Mutating a minibinder against the molybdopterin synthase sulfur carrier subunit

A cysteine just ahead of a tail of three glycines marks one edge of the binding site on the target, the molybdopterin synthase sulfur carrier subunit from Eubacteriales. All structures and binding outcomes here were predicted by computation, not measured.

Target sequence: MAMVRYHGRLAELTGCREESLEGTNVTRVLDQIKKRHGSEAARLAKRSHIIVDKRSAGAEKGFRTPVGTDSMVEFIPVCGGG

Starting binder, 73 residues: DNLSKEEERMQILVVRENFSSAVRAIKKGSRAERREIYEEYSDYFREFLEDSESPRVKRIIRRFLRKLKEMIQ

Folding the sequences together gives this model.
Amino acid sequence: MAMVRYHGRLAELTGCREESLEGTNVTRVLDQIKKRHGSEAARLAKRSHIIVDKRSAGAEKGFRTPVGTDSMVEFIPVCGGG
Amino acid sequence: DNLSKEEERMQILVVRENFSSAVRAIKKGSRAERREIYEEYSDYFREFLEDSESPRVKRIIRRFLRKLKEMIQ
Repeated sequence: MAMVRYHGRLAELTGCREESLEGTNVTRVLDQIKKRHGSEAARLAKRSHIIVDKRSAGAEKGFRTPVGTDSMVEFIPVCGGG
Repeated sequence: DNLSKEEERMQILVVRENFSSAVRAIKKGSRAERREIYEEYSDYFREFLEDSESPRVKRIIRRFLRKLKEMIQ
């Protein structure tokens, strides 16, 4: 399982600042967020700045970026929206 | 305006990085994989387009969508 950290509005939507989730890549982690917290949280997480082990997922393999046991995945929202 | 300049900058950074990832993935994939990768990133960009309030970010996303479509034809 990987550790997932939620920043900003995601912490409000999920009701927690961090938790453990399963997933072997970013897409699988997003699927788990949707299952546990619903579509609104998953959509905001998907369009966030996504960090895997201190590196931007977009600079790696994007949504296919591997997530290992003991990885840290951070979601930093970039769409504030009213 | 409804969007801070810092928020707009971060949106641009994120969409540019994901476009680069999409291009790299499409170039390395088989014909079948390229279509799947295109669909995945098109859905992502369309959702981002819907949620962004920045005309500049929207314009960038529309350009990226056109470029991705051209790559898989």

On the binder's first helix, E7 and Q11 hydrogen bonded to the target's tail, M10 and V14 lay against target H49 and V78, and E17, S21 and R24 bonded along target S56 to E60. On the second helix, Y41 and Y44 met target F63, while acidic side chains paired with target R43, K46, R47 and R64. Each design was made from, and compared with, the best so far, called the reference.

With M10F, E17S and Y41F on the binder, predicted affinity decreased sharply relative to the reference. M10 had rested against target H49 and V78, E17 had hydrogen bonded to target S56, and Y41 had met target F63. The variant could not be placed reliably, so its contacts offered no explanation.

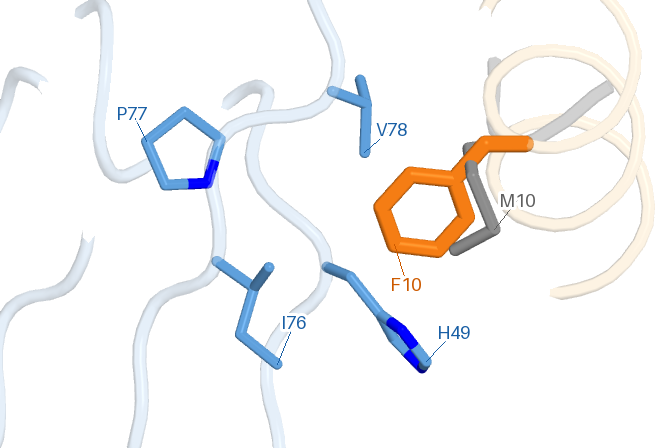
M10F near target H49, I76, P77 and V78, with the old side chain gray, the new one orange and target residues blue. Each close-up shows one of several predicted models, with close polar atoms joined by dashes; the text counts only contacts that most of the models share.

The complex with the binder bearing R24S and Y44F was predicted to be looser than with the reference. R24 had hydrogen bonded to the backbone of target G58 and E60, whereas the short serine made no lasting contact. F44 still met target K46 and F63 and added R47, so losing the arginine seemed the likelier cause.

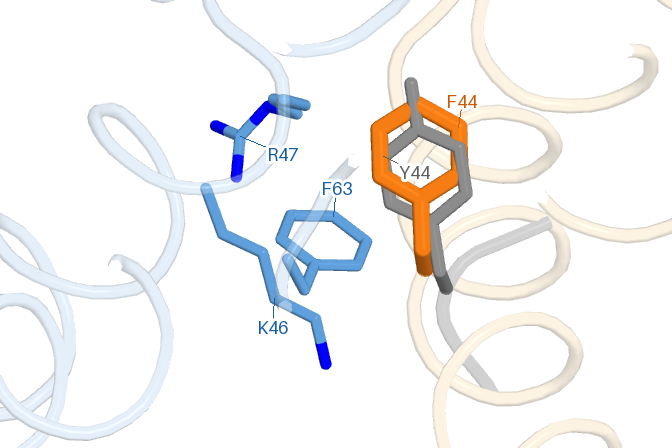
Y44F beside target K46, R47 and F63.

The mutations Q11Y, R24K, F48L and D51Y were made together, and the predicted outcome for binding was a steep decline. No dependable placement emerged. Tyrosine could not replace the salt bridges from D51 to target R43 and R47, but the backbone hydrogen bonds made by Q11 and R24 and the packing of F48 were also at risk.

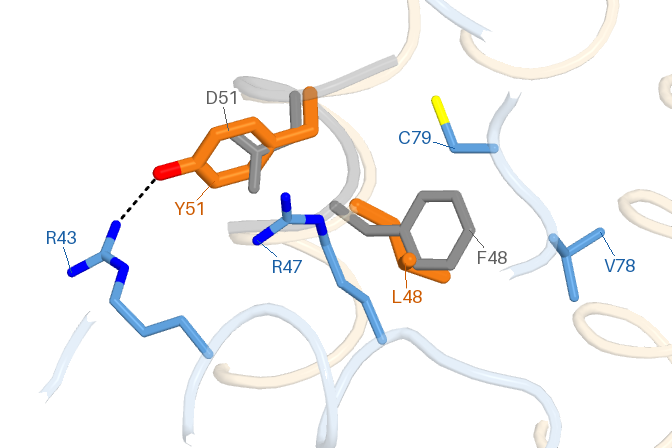
D51Y and F48L with target R43, R47, V78 and C79.

According to the prediction, the design with M10Y, L13R, V14L and E17Q bound far worse than the reference. Q17 preserved the hydrogen bond to target S56. However, Y10 kept target V78 but lost H49, R13 gave up a faint contact, and L14 only grazed the patch where valine had nestled. The larger side chains may have fitted this surface poorly.

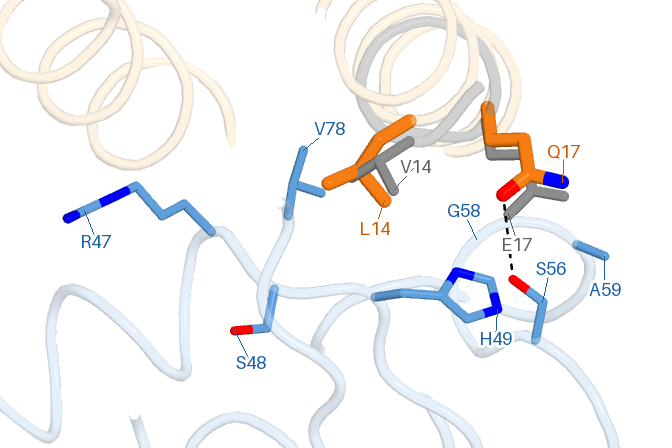
E17Q and V14L with target H49, S56, G58, V78 and their neighbors.

Relative to the reference, E17Q, Y44R and E53R made the predicted interaction much weaker. The new arrangement was uncertain. Y44 had lain against target K46 and F63, so an arginine there plausibly traded aromatic packing for repulsion from the lysine, though the other mutations could have contributed.

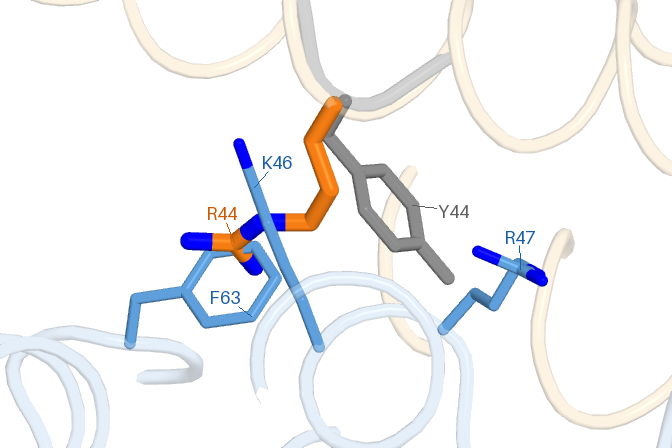
Y44R laid onto the earlier design's pose, with target K46, R47 and F63.

With S21A and R34K, predicted affinity increased, and this design became the reference. S21 had hydrogen bonded to the backbone of target G58, while alanine merely brushed G58, K61 and G62. Position 34 had no lasting contact in either form. The contacts did not explain the gain, although alanine's preference for helices may have helped.

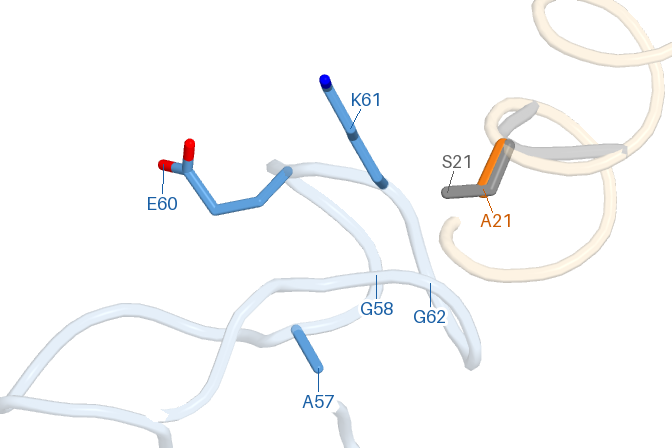
S21A near target A57, G58, E60, K61 and G62.

The complex carrying E17A and E33I was expected to be far looser than with the reference. A17 stayed against target G58 but could not hydrogen bond to S56, and binder F48 lost its contact with target V78. Since position 33 remained off the interface, the missing glutamate was the more probable cause.

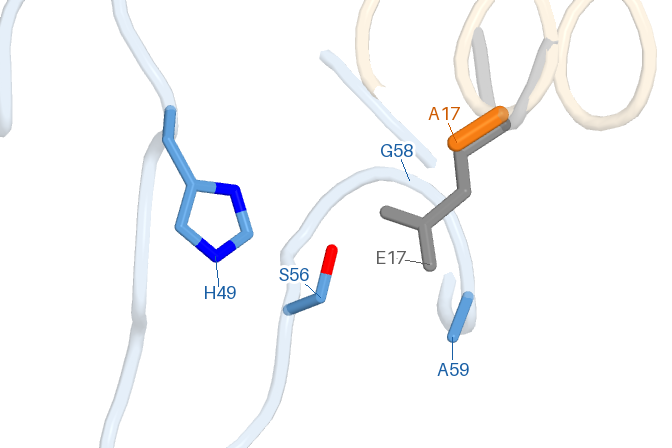
E17A with target H49, S56, G58 and A59.

The binder next received R16S and R46N, and the computed outcome was essentially no change in binding. Neither position engaged the target before or after. Binder E40 lost its packing against target F63, and Y41 its hydrogen bond to that residue's backbone, at no evident cost. The mutations were not kept.

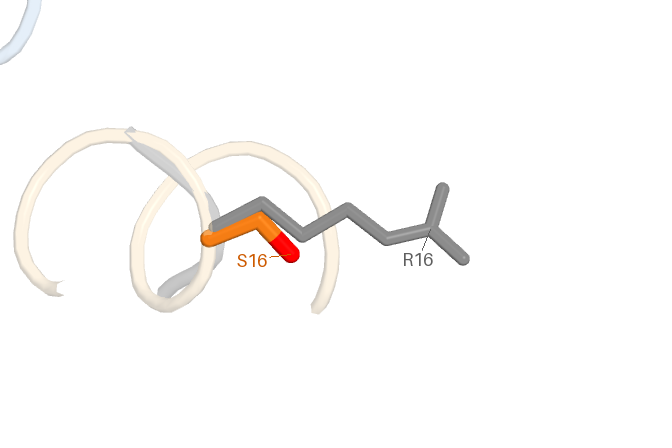
R16S, with no target residue close enough to be drawn.

The design with Q11Y, I37E and Y41G was predicted to bind far worse than the reference. It had no trustworthy placement. Q11 and Y41 had each combined packing with a hydrogen bond to the target backbone, at V78 and F63 respectively. Glycine removed an entire aromatic side chain and may also have destabilized the second helix.

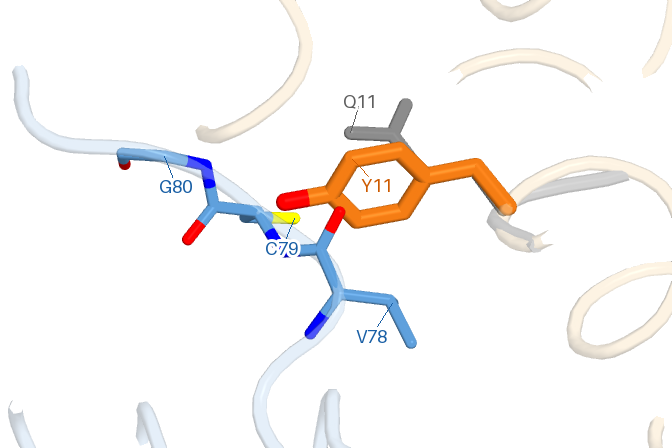
Q11Y laid onto the earlier design's pose, with target V78, C79 and G80.

Compared with the reference, R24L, E40V and D43Q made the modelled interaction much weaker. The new contacts could not be established, but neither leucine nor valine has a side chain that hydrogen bonds. The links from R24 to target G58 and E60, and from E40 to target T27, were presumably forfeited. D43 had only skimmed target K46.

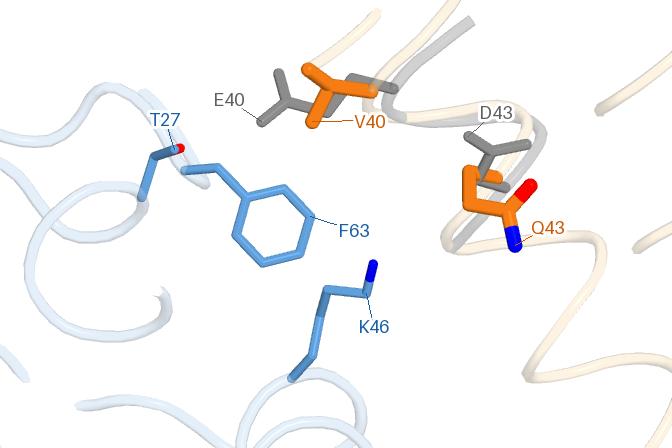
E40V and D43Q near target T27, K46 and F63.

With E7I, Q11V, L13S and I37W, predicted affinity fell far below that of the reference. The binder's position was unresolved. Of the replaced residues, only Q11 had been firmly engaged, with target V78 and C79, which made its loss a reasonable suspect. A bulky tryptophan near target R64 was another.

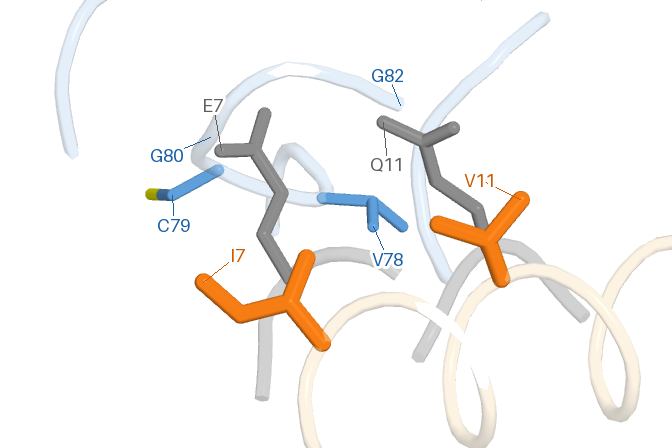
Q11V and E7I beside target V78, C79, G80 and G82.

The complex bearing V15I, A25L and L49A was predicted to be tighter, and all three mutations entered the reference. A25 had made no lasting contact, whereas leucine reached target K61 and R64. The hydrocarbon stems of lysine and arginine can support nonpolar packing, which may explain the gain. Positions 15 and 49 stayed off the interface but could have acted indirectly.

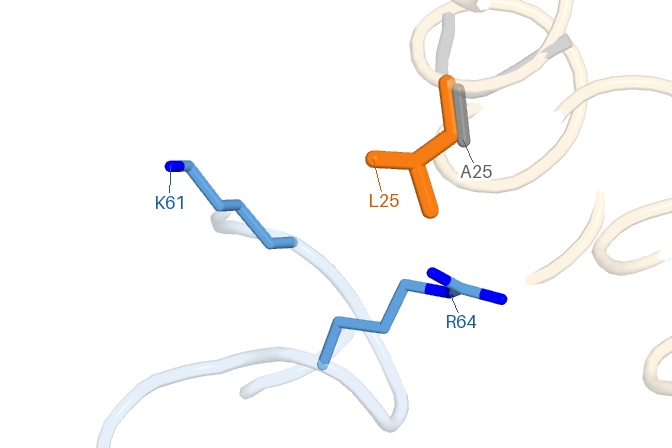
A25L with target K61 and R64.

The mutations A21S, E47D and K69A brought a decline in predicted binding. A21 had by now settled against target G58, and serine touched that region only lightly. D47 formed a salt bridge with target R43, but binder E50 lost its own, while position 69 remained out of contact. The result again suggested a preference for alanine at 21, without isolating it.

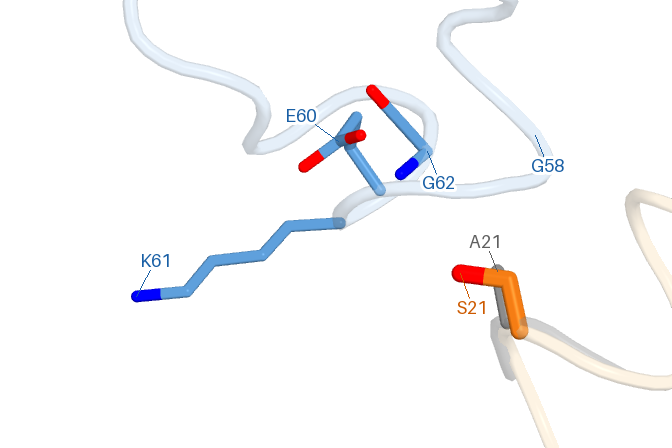
A21S near target G58, E60, K61 and G62.

According to the prediction, the F48W and D51W variant bound about as well as the reference, which was retained. Both tryptophans met target R47 and V78, and W51 extended to C79 and G80. In exchange, the salt bridges of binder D51 and E50 disappeared, as did the packing of M10 and Q11 against target V78. Gains and losses apparently cancelled.

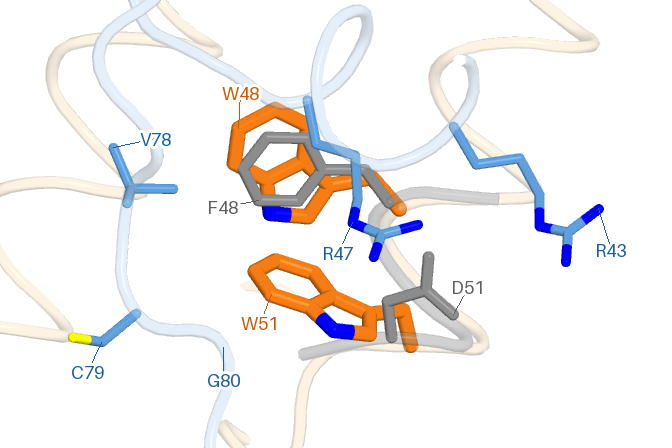
D51W and F48W with target R43, R47, V78, C79 and G80.

Relative to the reference, E7R, E17P and Y44A made the computed interaction much weaker. R7 and P17 lacked the earlier hydrogen bonds to target G80 and S56, and A44 no longer reached target R47. Proline may also have distorted the first helix. Binder L25 and D51 lost target K61 and R43 respectively, and a new salt bridge from binder E36 to target R64 evidently did not compensate.

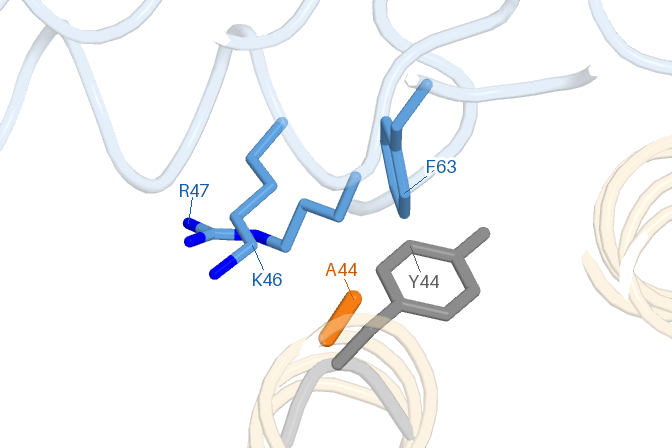
Y44A beside target K46, R47 and F63.

With D1S, L13F, S30N and I37V, predicted affinity increased, making this design the reference. L13 had lacked a consistent partner, but phenylalanine settled against target H49, whose ring suits an aromatic neighbor. This was the likeliest contribution, since positions 1 and 30 stayed out of contact and position 37 still only grazed target R64.

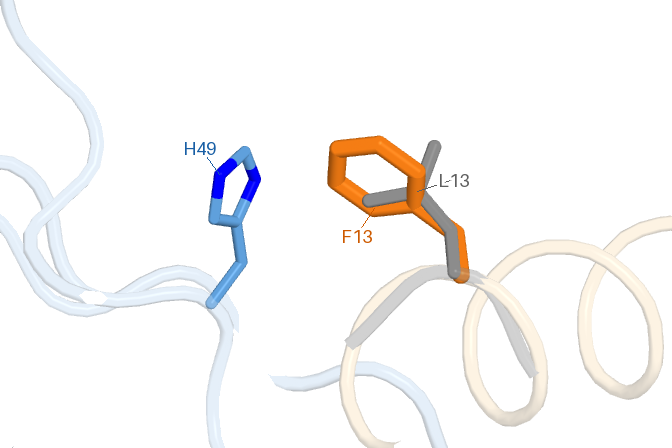
L13F with target H49.

The complex carrying R24Q and E47K was expected to be looser than with the reference. Glutamine lost the hydrogen bonds from R24 to the backbone of target G58, A59 and E60, and binder A21 slipped off G58. K47 stayed against target R43 and added a hydrogen bond through its own backbone. Losing R24 probably mattered most, though lysine also brought positive charge to a basic patch.

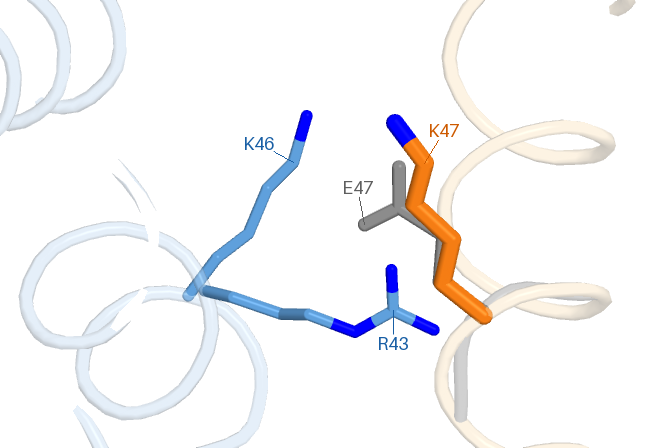
E47K near target R43 and K46.

The binder was given A21L and L25R, and the predicted outcome for binding was a decline. L21 met target K61 instead of G58, and R25 left K61 to lie against the like-charged target R64. Binder R24 lost its hydrogen bonds to the target backbone, perhaps displaced by its larger neighbors. New contacts from binder E47 to target R47 and binder F48 to target V78 were apparently not enough.

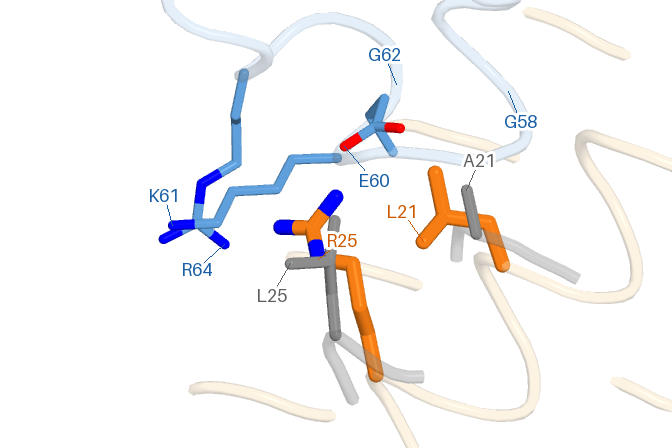
A21L and L25R with target G58, E60, K61, G62 and R64.

The best design carried D1S, L13F, V15I, S21A, A25L, S30N, R34K, I37V and L49A. It was predicted to bind far better than the starting binder, and its interface was modelled with confidence.

Final sequence: SNLSKEEERMQIFVIRENFSAAVRLIKKGNRAEKREVYEEYSDYFREFAEDSESPRVKRIIRRFLRKLKEMIQ

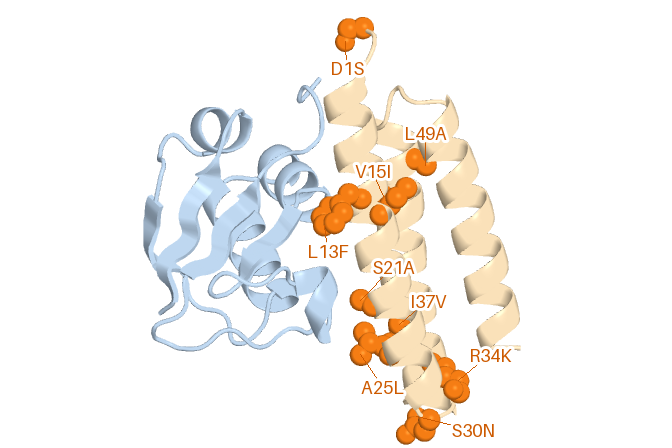
The whole final complex, with the target pale blue, the binder pale orange and side chains that differ from the start as orange spheres.

Because no mutation was tried alone, the preferences at single positions remain inferences. On the binder's first helix, the predictions favored keeping the polar anchors: Q11 for the backbone of target V78, E17 for target S56, and the long, hydrogen-donating R24 for the backbone of target G58 to E60. Around these they favored nonpolar side chains of suitable size, with M10 and V14 at target V78, aromatic F13 at target H49, small A21 at target G58, and L25 along target K61.

On the second helix, they favored tyrosines at 41 and 44 around target F63, E40 toward target T27 and R64, and acidic E50 and D51 facing target R43 and R47, although paired tryptophans at 48 and 51 did about as well. They argued against replacing the polar anchors, enlarging positions 10, 14 or 21, putting proline or glycine within the contact helices, and setting positive charge at 25, 44 or 47, opposite the target's lysines and arginines.